# Side-chain choices in an antibody designed against FAD synthase

The starting design is an antibody Fv modelled against FAD synthase (ribL) from Halorubrum lacusprofundi. All structures and binding effects described here are predicted by computation, not measured in a laboratory.

Target sequence: MTRVVAQGTFDLLHPGHVHYLEDAATYGDELHAIVARRTNVTHKPAPILCAEQRRDMVAALTAVDEAHLGHPEDVFVPIQRLDPDVIVLGFDQHHDEADIAAALAERGIDCRVERASGRDPRYEDELLSSGDIVDRILKQRGSDCDGAREGQR

Starting design: VH: EVQLVQSGAEVKKPGESLKISCKGSGYSFTHYWIGWVRQMPGKGLEWMGFIFPSDSDTKYSPSFQGQVTISADKSISTAYLQWSSLKASDTAMYYCAKPWRFGDMYPFDYWGQGTLVTVSS VL: DIVMTQSPDSLAVSLGERATINCKSSQSILYSSHNKNYLAWYQQKPGQPPKLLIYWASTLESGVPDRFSGSGSGTDFTLTISSLQAEDVAVYYCQQYIDLPHTFGQGTKVEIK

Folding the sequences together gives this model.
């Protein structure tokens, strides 16, 4: 038995998220996903969905054995609670493997750090980021012209 | 130096509520699971569940899910076991215990002294 | 749930003799990535809380006398007291901690014959 942890925002789920979690699951027998709190998403726009909804959606994925909320102040709390064997970083997550490994060692967590592979697009019109999904929604359902007429003055 | 000190013995009637406590000291309370174990008179040990105080993540044995509430107040390093309506079959010794390492796959190396709960009409 | 079954339920042994307690799990409790069996043994003397004796099936807890030893792997485990002392009169429990709930065996009472 090998316990694996994956961590991410997992806002609007897309095939990139599914690939990441499926790839992470190949490192062991039990995949735990940690869903980041809004307060811990500092390098990109705040998530659209609340953390509980994002956790519940991730928990429904076949690759995921259990999904957990991140801690609002200390991102290592759920990692200590789980004491995993492997942590798998997302393909393009901004964290350096060596820095994460050092932080884990400092806290006494005996855990290997790996990085998932990326997912290539499979369809011409496939969206592989939450940002792209938001942009598509705004383009197709936004009411720029309707809003301007209704704004009236 | 590590201590788990439990609240005193209780004598109750069926239908009453009860909350018993376990105060941890001498270690980083919030970074270890705290478990509860029941021992009915003349019987063996039964794992009831545990809580991780830092984030209040709580797990129950299926036999106790919905029968008791496990909680913690990390500001005073205290875990709780609570019944909303006691039954005579709740008469038992109740222990709190902590594992020797953070993480949920470790045995209990420190135990509280036990709280005897007697429920009789 | 992983069921833990101990045998015998009670055991009477002469002072200085060997006592042997068996514990069987309903499924393997070997955690393969660590190569460890997630089995603990506890001693409970009358009127006292349980005390951890052995973890990982065979590792002695600090301060436990070396007359206690643990063995076994997978599903079959044994606690041995090589030379029973008066202070060893107690109930002994095995526990698995590989999977929730962390179930205990039913206990084995050890007495002096």
């Amino acid at each position: 038995m090998t316990r694996v942890v994956a961590q991410g925002t997992f806002d609007l789920l897309h095939p990139g998220h599914v690939h990441y979690l499926e790839d992470a699951a190949t490192y062991g027998d039990e995949l735990h996903a940690i869903v980041a709190r809004r307060t811990n998403v500092t390098h990109k726009p705040a998530p659209i969905l609340c953390a509980e909804q994002r956790r519940d959606m991730v928990a429904a994925l076949t690759a995921v054995d259990e999904a957990h909320l991140g801690h609002p102040e200390d991102v290592f709390v759920p990692i200590q609670r789980l004491d995993p064997d492997v942590i798998v970083l997302g393909f393009d997550q901004h964290h350096d493997e060596a820095d994460i490994a050092a932080a884990l060692a400092e806290r006494g967590i005996d855990c290997r750090v790996e990085r998932a592979s990326g997912r290539d697009p499979r369809y011409e019109d496939e969206l592989l980021s939450s940002g792209d999904i938001v942009d598509r929604i705004l383009k197709q359902r936004g009411s720029d012209c309707d809003g301007a007429r209704e704004g009236q003055r | 130096e590590v201590q788990l000190v439990q609240s005193g013995a209780e004598v109750k009637k069926p239908g009453e509520s009860l909350k018993i406590s376990c105060k941890g000291s001498g270690y980083s309370f919030t970074h270890y699971w705290i478990g509860w174990v029941r021992q009915m008179p003349g019987k063996g040990l039964e794992w009831m569940g545990f809580i991780f105080p830092s984030d209040s993540d709580t797990k129950y044995s299926p036999s106790f899910q919905g029968q008791v509430t496990i909680s913690a107040d990390k500001s005073i390093s205290t875990a709780y076991l609570q019944w909303s309506s006691l039954k005579a079959s709740d008469t038992a010794m109740y222990y709190c215990a902590k594992p020797w390492r953070f993480g949920d796959m470790y045995p209990f190396d420190y135990w509280g002294q036990g709280t005897l709960v007697t429920v009789s009409s | 749930d992983i069921v833990m079954t101990q045998s015998p339920d009670s055991l009477a042994v002469s002072l200085g003799e060997r006592a042997t307690i068996n514990c069987k799990s309903s499924q393997s409790i070997l955690y393969s990535s660590h190569n460890k069996n997630y089995l603990a043994w506890y001693q409970q003397k009358p009127g006292q809380p349980p005390k951890l004796l052995i973890y990982w099936a065979s590792t002695l807890e600090s301060g436990v006398p070396d007359r206690f030893s643990g063995s076994g792997s997978g599903t079959d485990f044994t606690l041995t007291i090589s030379s029973l002392q008066a202070e060893d009169v107690a109930v002994y429990y095995c526990q698995q901690y590989i999977d929730l709930p962390h179930t205990f065996g039913q206990g084995t009472k050890v007495e002096i014959k």

The prefixes H: and L: mark the antibody's heavy and light chains, and target residues carry no prefix. Numbering runs sequentially along each chain.

The heavy chain surrounds the target's helical residue R81. H:W33 and H:F52 lie against it, while H:D55 and H:D57 form salt bridges with it. In CDR-H3, H:F102 rests on Q80, D83, G108 and I109, H:R101 and H:Y106 engage D83, and H:D104 pairs with R3. The light chain's CDR-L1 meets the target's N-terminus and D85.

Each round is compared with the template, the best design so far.

## Round 1: H:W33D

As far as predicted binding goes, H:W33D is severely detrimental. The CDR-H1 tryptophan lies against target R81 and hydrogen-bonds to its backbone, whereas the aspartate variant cannot be placed reliably on the target. Aspartate is much shorter and lacks a side-chain hydrogen-bond donor, so it probably supplies neither interaction. The template keeps H:W33.

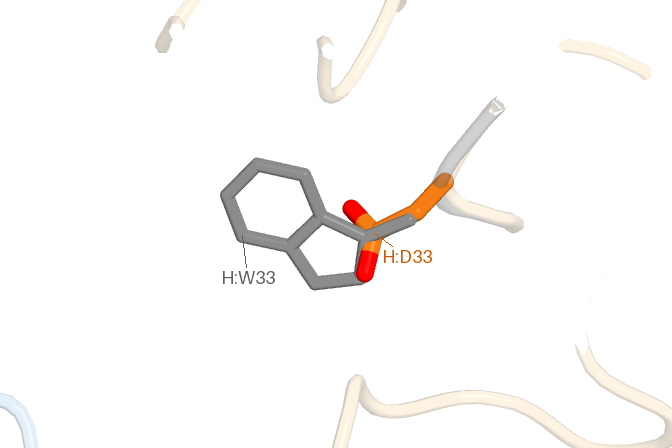
H:W33D with the template laid onto the variant's pose, the old side chain gray and the new one orange; target residues, blue elsewhere, are too distant to draw. Dashes in these pictures mark polar contacts in a single prediction; only those that persist from model to model count as bonds in the text.

## Round 2: H:W33R

H:W33R is predicted to strengthen binding. Arginine gives up the tryptophan's packing against R81 but preserves the hydrogen bond to its backbone. Together with round 1, this suggests that the position suits a long side chain bearing a donor, although the contacts do not explain why arginine surpasses tryptophan. This variant becomes the template.

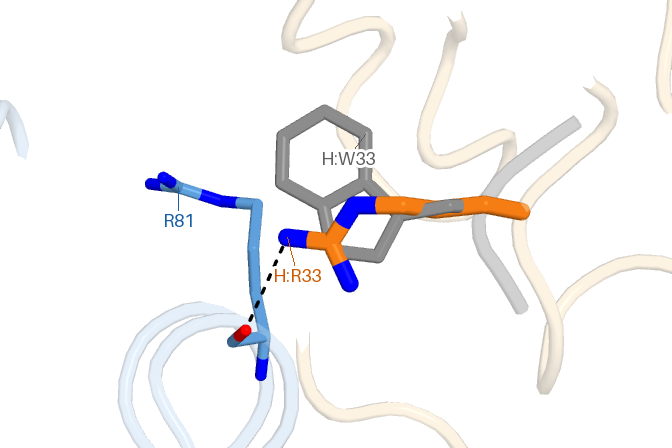
H:W33R with target residue R81.

## Round 3: H:H31N

Once H:H31N is introduced, the modelled interaction persists at about the same strength. Histidine and asparagine both merely graze target Q80, as expected of a CDR-H1 position at the rim of the interface. Elsewhere, L:I98 settles against M1, while H:S54 loses its packing with V77 and L:S32 its hydrogen bond to the M1 backbone. The mutation is not carried forward.

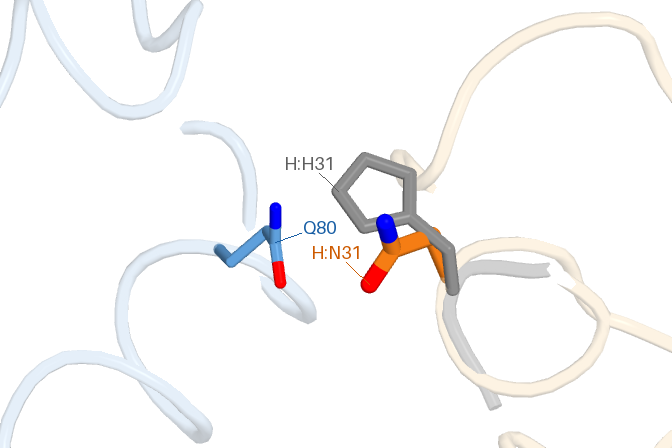
H:H31N with target residue Q80.

## Round 4: H:F52Y

With H:F52Y, predicted affinity goes sharply down. The CDR-H2 phenylalanine sits against target R81, and with tyrosine no dependable bound arrangement emerges. The two side chains differ only by a hydroxyl group, so the site may lack either room for it or a partner to satisfy it. H:F52 stays.

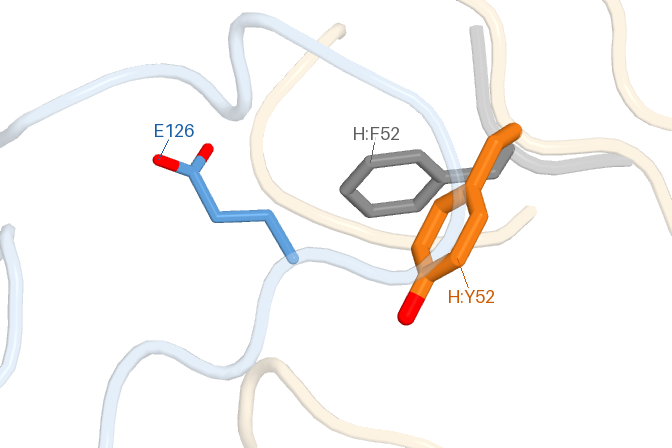
H:F52Y with target residue E126, the template laid onto the variant's pose.

## Round 5: H:K59H

The H:K59H variant is predicted to bind much as the template does. Lysine reaches from CDR-H2 to form a salt bridge with E66 on a target strand, whereas the shorter histidine makes no lasting contact. The hydrogen bond from L:S32 to the M1 backbone also disappears. The lysine's bridge apparently contributes little, as is common for ion pairs competing with water. The template is unchanged.

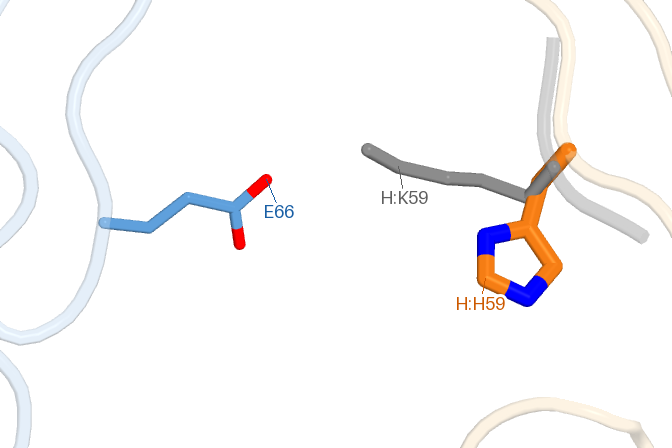
H:K59H with target residue E66.

## Round 6: H:K59R

For computed binding to the target, H:K59R is beneficial. Arginine keeps the salt bridge with E66, though it also brings positive charge near R81. Since losing the lysine's bridge has little effect, simply having a bridge cannot explain the gain. Arginine's broad guanidinium group may offer better reach or hydrogen-bond geometry. H:K59R joins H:W33R in the template.

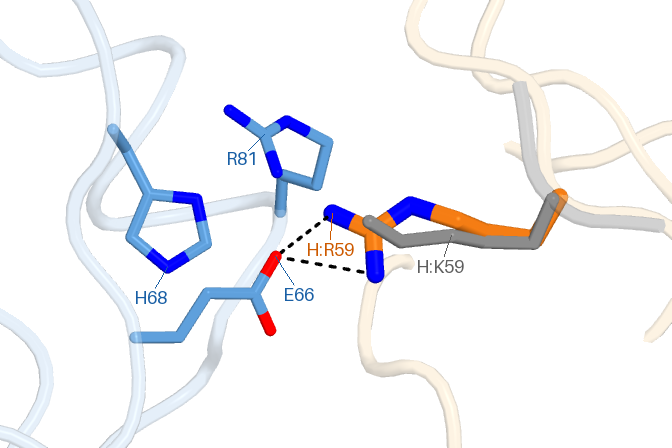
H:K59R with target residues E66, H68 and R81.

## Round 7: H:H31Q and H:F102W

Together, H:H31Q and H:F102W are predicted to weaken binding. Glutamine brushes target Q80 just as histidine does. In CDR-H3, tryptophan retains the phenylalanine's contacts with Q80, D83 and G108 but loses the hydrophobic contact with I109. A poorer fit of the larger ring is a plausible cause, although neither mutation is tested alone. Both are set aside.

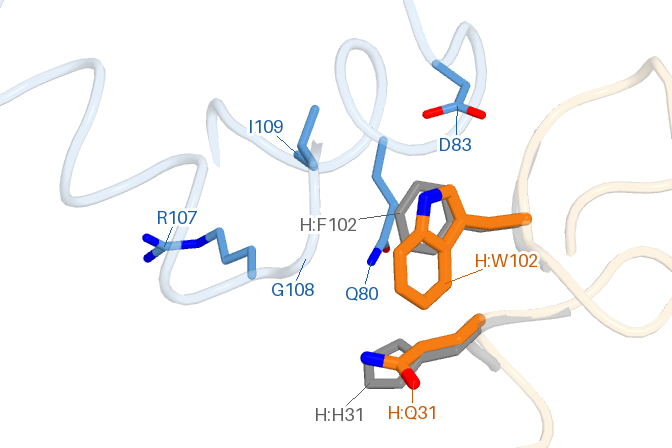
H:F102W and H:H31Q with target residues Q80, D83, R107, G108 and I109.

## Round 8: H:D104E and L:Y31Q

Once H:D104E and L:Y31Q are introduced, the predicted interaction weakens greatly. In the template, H:D104 forms a salt bridge with R3, while L:Y31 lies against M1 and hydrogen-bonds to D85 and the backbones of M1 and R3. The variant has no trustworthy placement on the target. Glutamate keeps the charge but extends it, and glutamine removes an aromatic ring, so either or both could be responsible. Neither is kept.

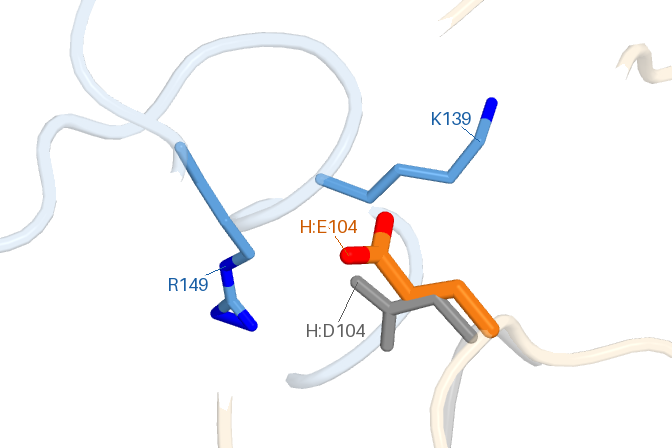
H:D104E with target residues K139 and R149, the template laid onto the variant's pose.

## Round 9: H:H31T and L:D99R

With H:H31T and L:D99R, computed affinity goes up. Threonine gives up the histidine's faint contact with Q80. In CDR-L3, the aspartate has no regular target partner, whereas arginine just reaches M1 and E30. Replacing a negative charge with a positive one near E30 may help, but the contacts are slight and the credit belongs to the pair. Both mutations enter the template.

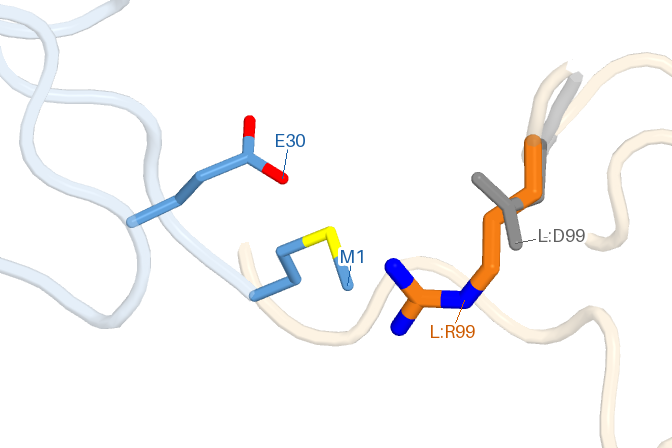
L:D99R with target residues M1 and E30.

## Round 10: H:F102H

The H:F102H variant is expected to bind far worse. Phenylalanine spans the target's helical Q80 and loop residues D83, G108 and I109, but histidine leaves the complex without a well-defined arrangement. Its smaller, more polar ring probably covers this surface poorly. Round 7 is also consistent with a preference for phenylalanine's size and shape. H:F102 remains.

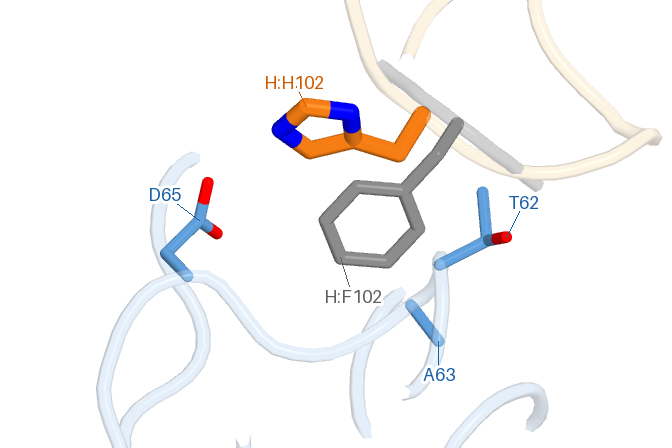
H:F102H with target residues T62, A63 and D65, the template laid onto the variant's pose.

## Round 11: H:R101H

As far as modelled binding goes, H:R101H is roughly neutral. The CDR-H3 arginine forms a salt bridge with D83 and a hydrogen bond to the G108 backbone, whereas histidine only skims both residues. H:Y106 also loses its hydrogen bond to D83. Meanwhile, L:R99 gains a salt bridge with E30, which may offset these losses. The template retains H:R101.

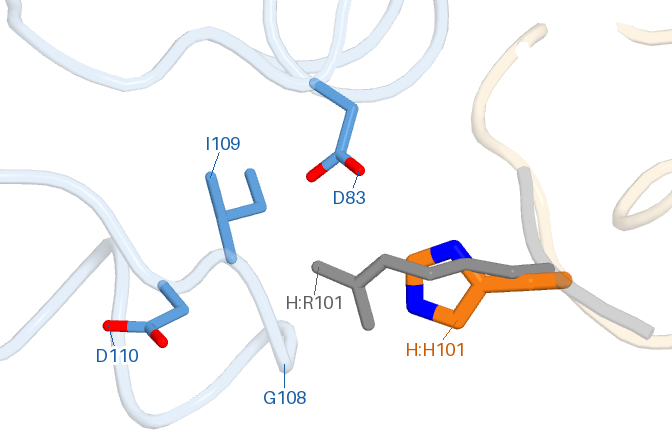
H:R101H with target residues D83, G108, I109 and D110.

## Round 12: H:S54E

H:S54E is predicted to leave binding essentially unchanged. In the current template, this CDR-H2 serine makes only glancing contact with target residues H71 and V77. The longer glutamate rests against V77, while H:F102 loses its packing with G108. The two changes may cancel, or both may be minor. Serine stays.

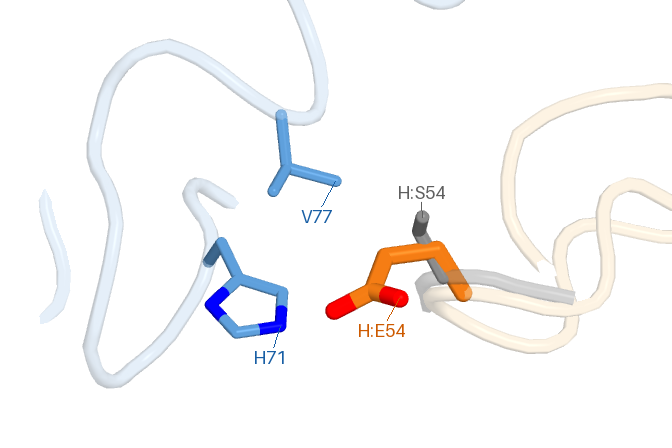
H:S54E with target residues H71 and V77.

## Round 13: H:R33D and H:G103Y

Once H:R33D and H:G103Y are introduced, the computed interaction weakens drastically. In the template, H:R33 hydrogen-bonds to the R81 backbone despite their like charges, and H:G103 in CDR-H3 lightly touches Q80, R81 and D83. The variant yields no reliable complex. Round 1 makes the aspartate a likely contributor, but a bulky tyrosine replacing glycine could also crowd the interface or distort the loop. The pair is not carried forward.

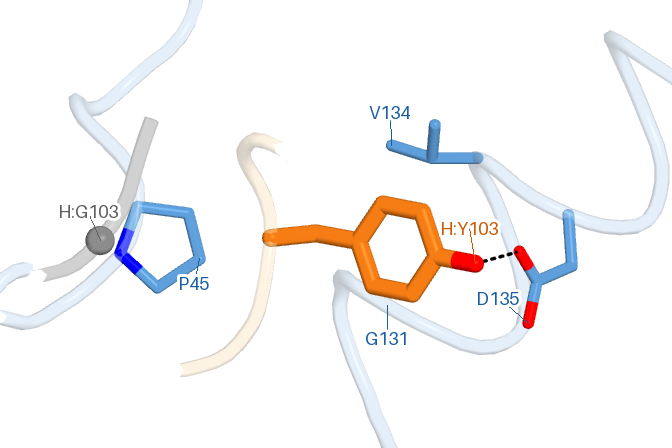
H:G103Y with target residues P45, G131, V134 and D135, the template laid onto the variant's pose.

## Round 14: H:S54L

With H:S54L, predicted affinity stays about level. Where serine only grazes target H71 and V77, leucine sits against V77, and L:Y31 gains packing with T2. Leucine is a natural hydrophobic partner for valine, yet as with glutamate, the added contact brings no clear benefit. The template keeps H:S54.

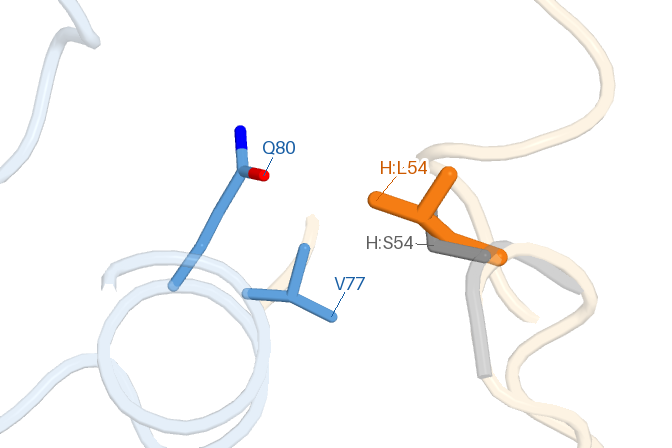
H:S54L with target residues V77 and Q80.

## The final design

The best design is the template from round 9, carrying H:H31T, H:W33R, H:K59R and L:D99R. It is predicted to bind far better than the starting design, and its interface is modelled with confidence.

Final design: VH: EVQLVQSGAEVKKPGESLKISCKGSGYSFTTYRIGWVRQMPGKGLEWMGFIFPSDSDTRYSPSFQGQVTISADKSISTAYLQWSSLKASDTAMYYCAKPWRFGDMYPFDYWGQGTLVTVSS VL: DIVMTQSPDSLAVSLGERATINCKSSQSILYSSHNKNYLAWYQQKPGQPPKLLIYWASTLESGVPDRFSGSGSGTDFTLTISSLQAEDVAVYYCQQYIRLPHTFGQGTKVEIK

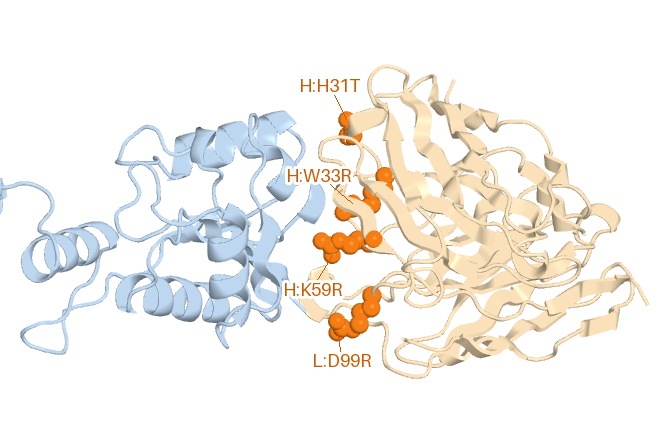
The whole final complex, with the target pale blue, the binder pale orange and the side chains that differ from the start as orange spheres.

## What this target wants from a binder

The predictions favor a binder that surrounds target R81 with phenylalanine at H:52, the acidic H:D55 and H:D57, and a long hydrogen-bond donor at H:33, where arginine does best of those tried. They also favor phenylalanine at H:102, against Q80, D83, G108 and I109, and arginine at H:59, facing E66. Threonine at H:31 and arginine at L:99 are favored as a pair. Near the target's N-terminus, H:D104 and L:Y31 are best retained, although their separate contributions are unresolved.

The computed results argue against aspartate at H:33 and against even seemingly conservative ring substitutions, namely tyrosine at H:52 and histidine at H:102. By comparison, H:54 and H:101 tolerate the replacements tried, so gaining or losing a contact need not change predicted binding.